Tuning a nanobody against a MobA-like NTP transferase domain

A glutamate sat in the middle of the site, on a loop running from a helix into a strand. The target was a MobA-like NTP transferase domain-containing protein from Actinomycetota, and the binder a 117-residue nanobody, numbered sequentially along its chain. All structures and binding outcomes here were computed, not measured.

Target sequence: MRRRGYVLAGGNSRRMGVDKAFLRVSSQSAVERQCQLLQEICPDGVFIVGRNKELFESQPWVHLEDQDGGQGPLDGIATALNHAQEGIAFILAVDLFTVTKDDFDALYLAMSQSQADVVYAYSTDDKQIEVNQPLCSAWRVSSTSDIVNRSLAAGERKVSQVVQTLETMRVLVPFSHLANVNSPEDFSRLKS

Starting nanobody: DVQLVESGGGVVQPGGSLRLSCVASGYTVSKLFMGWYRQAPGKEREKVAHISVLGETQYADSAKGRFTISRDESKNTVYLQMNSLRPEDTAAYYCRASIQGTRDGYWGQGTLVTVSS

That glutamate, the target's Glu167, formed a salt bridge with the binder's Arg96 and a hydrogen bond with Ser98, both in CDR3, while Phe33 of CDR1 lay against it. Gln100 and Gly101 hydrogen-bonded to the target's backbone between Leu166 and Arg170, and CDR2 covered the target's helical residues Ile147, Gln164 and Thr165. Replacements below are all in the binder.

Leu54→Asp with Arg96→Gln basically pushed predicted binding far downward. Leu54 had rested on the target's Gln164, and Arg96 on Gln115 beside its salt bridge. The mutant had no reliable docked structure. Glutamine cannot supply arginine's charge, a plausible cause, but the aspartate could have contributed too.

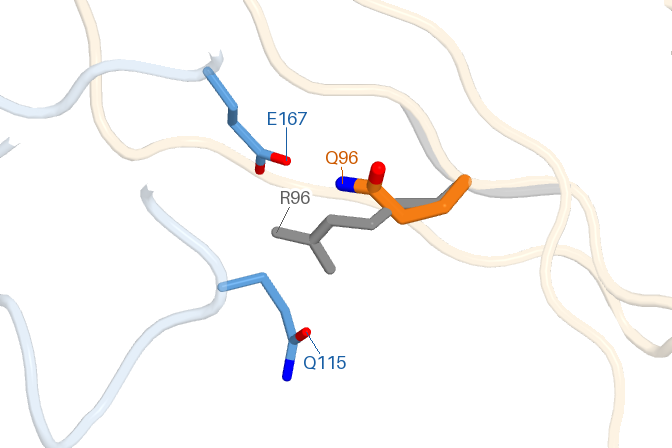
Arg96→Gln overlaid on the earlier pose near Gln115 and Glu167, with the old side chain gray, the new one orange and target residues blue. These views use one predicted model apiece and draw its polar contacts as dashes; the text goes by what most predictions agree on, which may be fewer bonds.

With Glu56→Trp, the complex was predicted to form about as readily as before. This CDR2 glutamate had contacted the target's Thr165, and the indole also reached Arg150 and Ser151. The binder's His50 and Thr57 picked up hydrogen bonds to Thr165 and Arg150, respectively. The added contacts brought no evident benefit, and the starting design stayed.

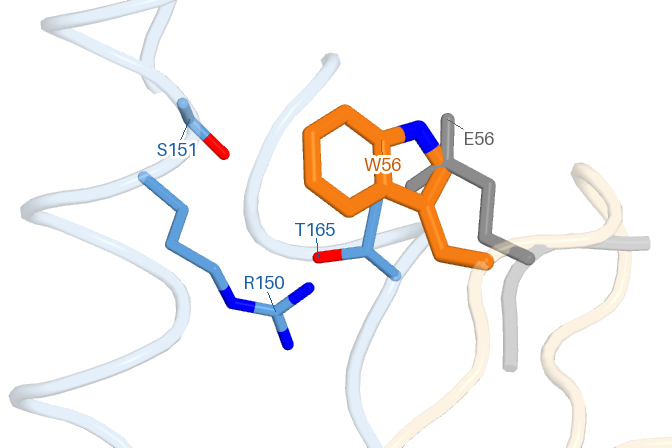
Glu56→Trp with the target's Arg150, Ser151 and Thr165.

The mutant carrying Phe33→Tyr, His50→Phe and Thr102→Ile showed a large predicted loss of affinity. Phe33 had lain against the target's Leu166 and Glu167, whereas His50 only grazed Ile147 and Thr165, and Thr102 only grazed Thr168 and Met169. No trustworthy pose emerged, so the damage could not be located.

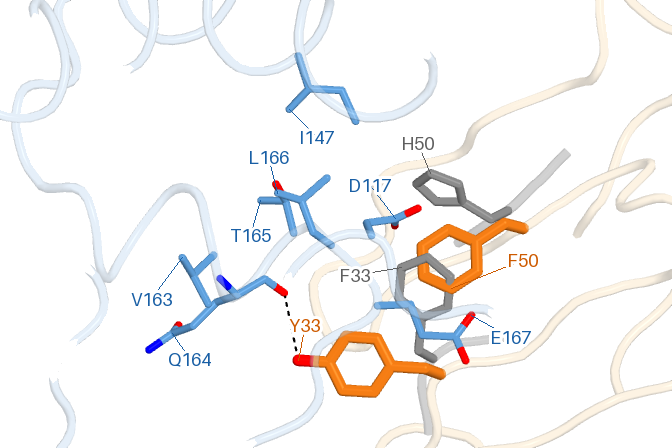
Phe33→Tyr and His50→Phe near the target's Ile147 and the stretch from Val163 to Glu167.

The Gly101→Leu replacement reduced modelled affinity. Glycine had paired its backbone with those of the target's Thr168 and Arg170. Leucine added packing against these residues and Tyr120, but kept the backbone pairing only at Thr168. Ser98 also lost its bond to Glu167, and Arg103 its contact with Met169. Apparently the extra packing did not pay for a disturbed CDR3.

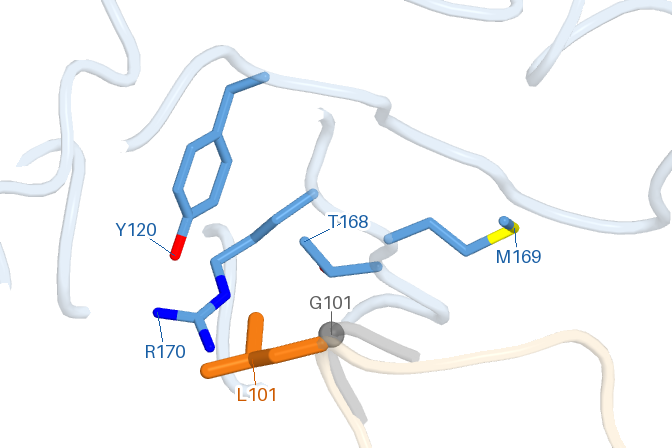
Gly101→Leu with the target's Tyr120, Thr168, Met169 and Arg170.

Arg96→Leu together with Thr102→Lys likely disfavored complex formation, and heavily. The mutant could not be placed on the target with confidence. Leucine offers nothing to the Glu167 carboxylate, and a positive charge at 102 evidently did not make up for that, or did harm of its own.

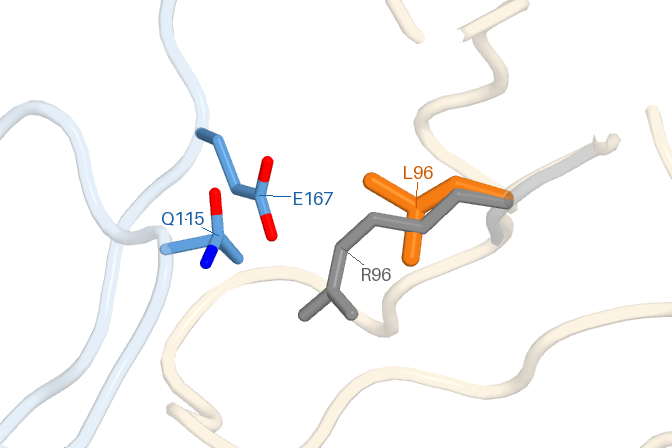
Arg96→Leu overlaid on the earlier pose beside the target's Gln115 and Glu167.

Relative to the running best, still the starting design, Leu54→Ser with Arg96→Trp made the predicted interaction much weaker. No dependable pose was found. Serine offered less surface to the target's Gln164, and tryptophan put a bulky neutral ring where a cation had met Glu167. Either could have mattered.

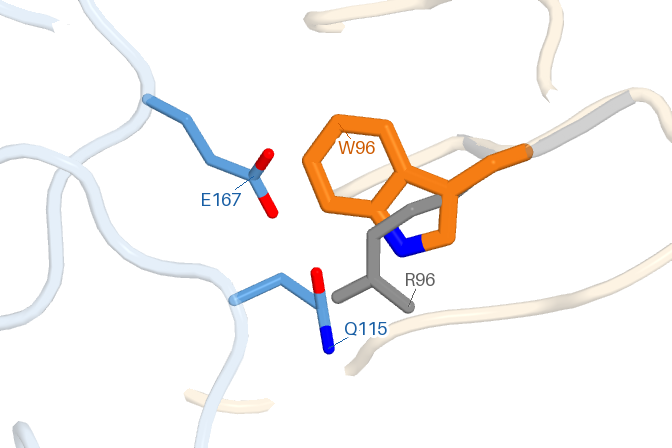
Arg96→Trp overlaid on the earlier pose beside the target's Gln115 and Glu167.

Ser52→Asp, Arg96→Gly and Ser98→Gly together drove computed binding steeply downward. Ser52 had sat against the target's Thr165, and the glycines removed the side chains that bonded to Glu167. The docking was again uncertain. Every mutant lacking Arg96 had fared very badly, which suggested that the salt bridge mattered, though none had changed that residue alone.

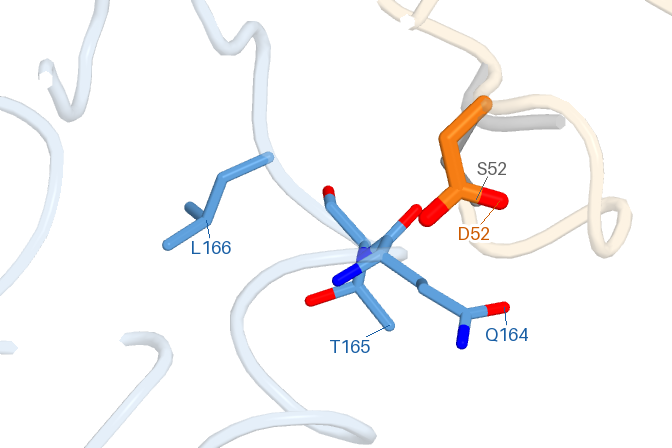
Ser52→Asp overlaid on the earlier pose near the target's Gln164, Thr165 and Leu166.

With Leu54→Pro, Gln58→Ile and Gly101→Tyr, the complex was expected to form more readily, and this became the running best. Proline only brushed the target's Gln164, while isoleucine gave Ile147 a nonpolar partner. Tyr101 packed against Thr168 and Arg170 and, unlike leucine, preserved the backbone pairing with both. Elsewhere, the binder's His50 bonded to the Thr165 backbone, Trp107 met Gln115, and Asp61 came near the like-charged Asp146. The credit could not be divided among the replacements.

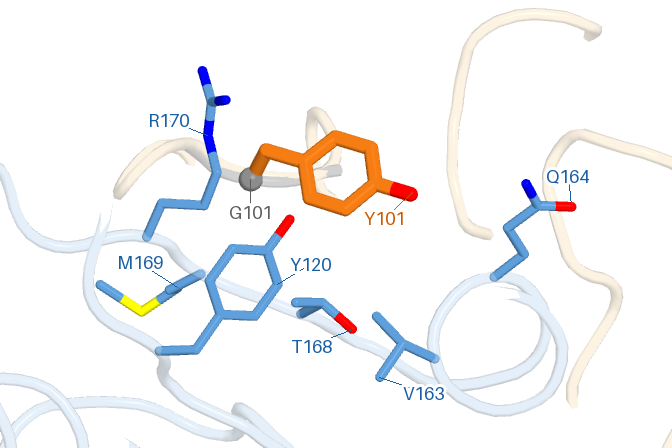
Gly101→Tyr with the target's Tyr120, Thr168, Met169 and Arg170.

The mutant with Phe33→His and Arg103→Tyr gave a large loss of predicted affinity. Histidine hydrogen-bonded to the backbone of the target's Leu166 but gave up phenylalanine's packing on Glu167, while Tyr103 lay against Met169. Ser98 lost its bond to Glu167, and Gln100 its bonds to the Leu166 and Thr168 backbone. These central losses probably outweighed new links from the binder's Glu56 and Thr57 to Arg150.

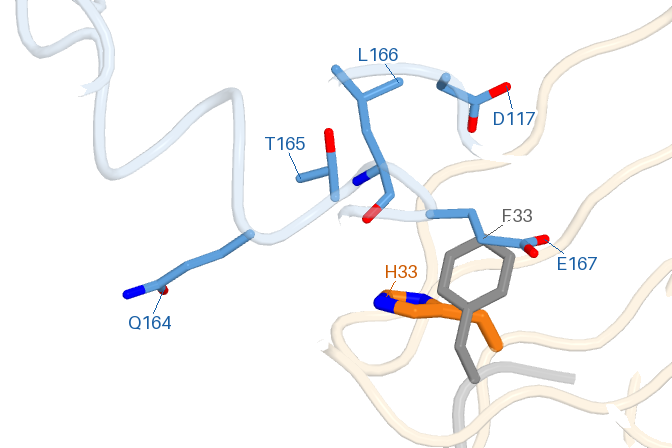
Phe33→His near the target's Asp117 and the stretch from Gln164 to Glu167.

The Thr102→Glu replacement sharply reduced computed affinity. Neither side chain did more than skim the target, yet Gln100 lost its backbone bonds and Ser98 its packing on Glu167. A new hydrogen bond from Tyr101 to the target's Tyr120 did not compensate. Position 102 may have mattered through its influence on the shape of CDR3.

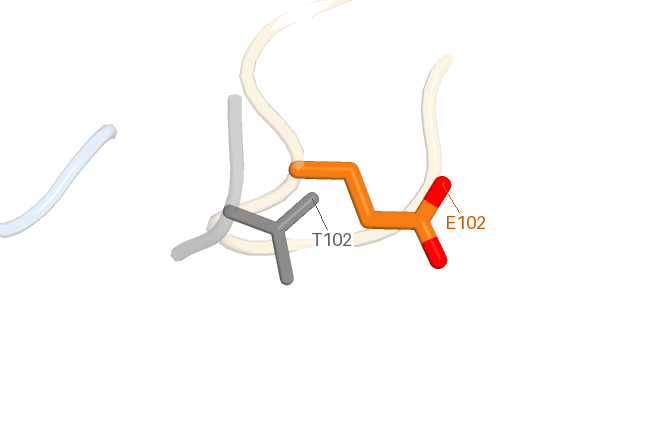
Thr102→Glu, with no target residue close enough to be drawn.

Ser52→Ala with Glu56→Asp likely favored complex formation, and both were carried forward. These CDR2 positions lay against the target's Thr165 before and after. Slightly smaller side chains may have fitted around it more comfortably, but the contacts did not explain the gain.

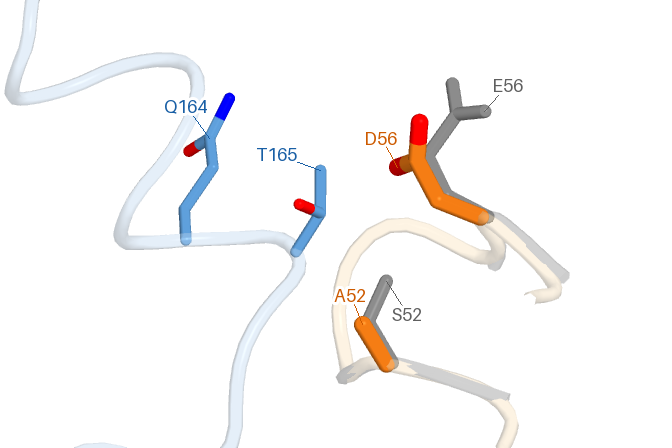
Ser52→Ala and Glu56→Asp with the target's Gln164 and Thr165.

Relative to the running best, Arg103→Pro made the modelled interaction far weaker. Proline packed on the target's Met169, which arginine by then touched only lightly, and the binder's Lys64 gained a salt bridge with Asp146. However, Gln100 lost its backbone bonds and Tyr101 its pairing with Arg170. Proline restricts the main chain, and probably pulled the loop out of alignment with the target's strand.

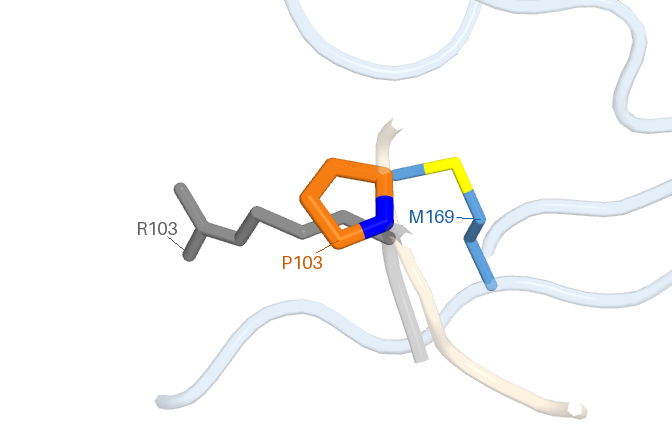
Arg103→Pro with the target's Met169.

Phe33→Tyr, on its own, nudged no contact out of place yet pushed predicted binding plainly downward. Both rings lay against the target's Leu166 and Glu167. The added hydroxyl may have been awkward to bury there, but the contacts left the cause open.

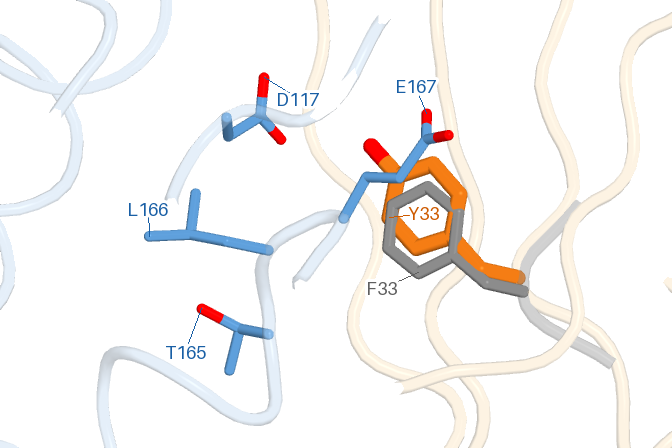
Phe33→Tyr with the target's Asp117, Thr165, Leu166 and Glu167.

With Phe33→Arg, the complex was predicted to form far less readily, and no convincing pose remained. A cation near the target's Glu167 might look attractive, but the binder's Arg96 already supplied one. Taken with tyrosine and, less directly, histidine, this suggested that the spot suited a wholly nonpolar ring.

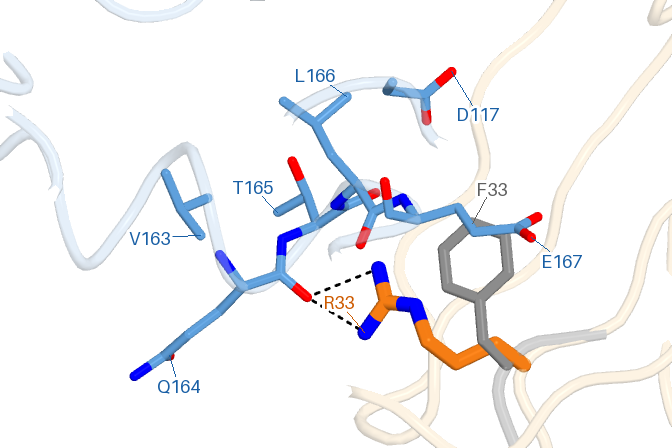
Phe33→Arg near the target's Asp117 and the stretch from Val163 to Glu167.

The mutant with Ala52→Gln and Asp56→Tyr showed a large predicted affinity loss. Both original residues had rested on the target's Thr165, and their larger successors yielded no well-defined complex. Since tryptophan had been tolerated at 56 in the starting design, crowding at 52 was the likelier cause, though it was not tested alone.

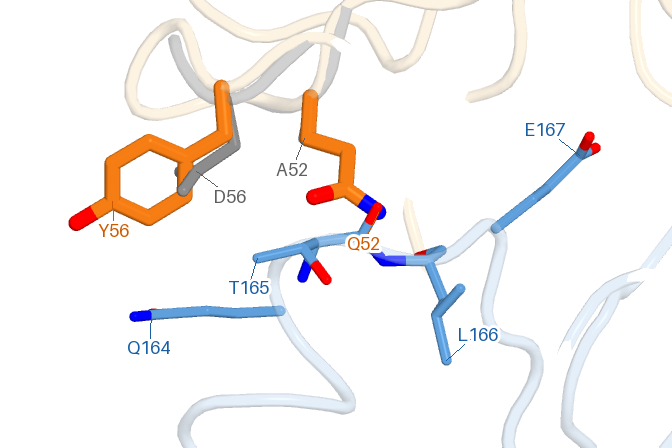
Ala52→Gln and Asp56→Tyr overlaid on the earlier pose along the target's Gln164 to Glu167.

The His50→Thr replacement enhanced predicted affinity and was kept. This CDR2 histidine had hydrogen-bonded to the backbone of the target's Thr165, whereas threonine made no lasting contact. Removing the ring may have let its neighbors settle better, but the contacts alone did not account for the improvement.

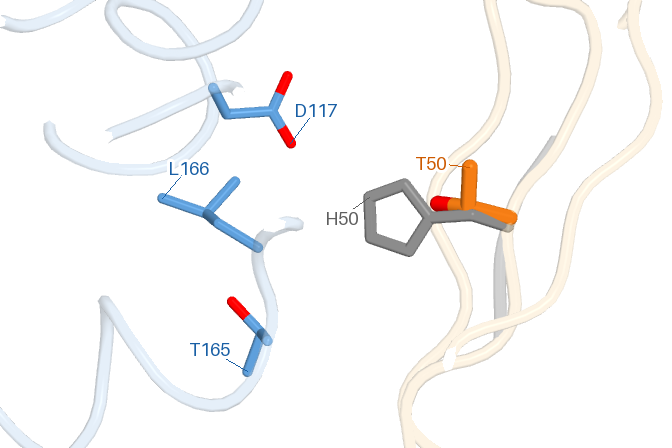
His50→Thr near the target's Asp117, Thr165 and Leu166.

That mutant was the overall best, carrying His50→Thr, Ser52→Ala, Leu54→Pro, Glu56→Asp, Gln58→Ile and Gly101→Tyr. It was predicted to bind far better than the start, with a confidently modelled interface.

Final nanobody: DVQLVESGGGVVQPGGSLRLSCVASGYTVSKLFMGWYRQAPGKEREKVATIAVPGDTIYADSAKGRFTISRDESKNTVYLQMNSLRPEDTAAYYCRASIQYTRDGYWGQGTLVTVSS

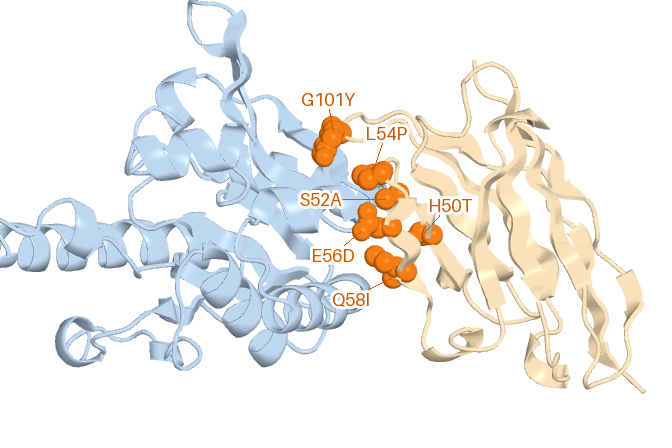
The whole final complex, with the target pale blue, the binder pale orange and the side chains that differ from the start as orange spheres.

The predictions favored a binder that met the target's Glu167 with a cation at 96, a small hydrogen-bonding residue at 98 and phenylalanine at 33. They also favored a CDR3 that followed the target's backbone from Leu166 to Arg170, through Gln100 and a residue at 101 that preserved the strand pairing, as tyrosine did. In CDR2, the preferred combination had compact side chains at 50, 52, 54 and 56, on or near the target's Gln164 and Thr165, and a nonpolar one at 58 against Ile147, although only position 50 was improved in isolation. The binder's framework added Trp107 against Gln115 and a salt bridge from Lys47 to Asp117. The things to avoid, by these predictions, were losing Arg96, polar groups at 33, probably bulk at 52, and changes such as leucine at 101, glutamate at 102 or proline at 103 that added contacts at the expense of CDR3's hydrogen bonds.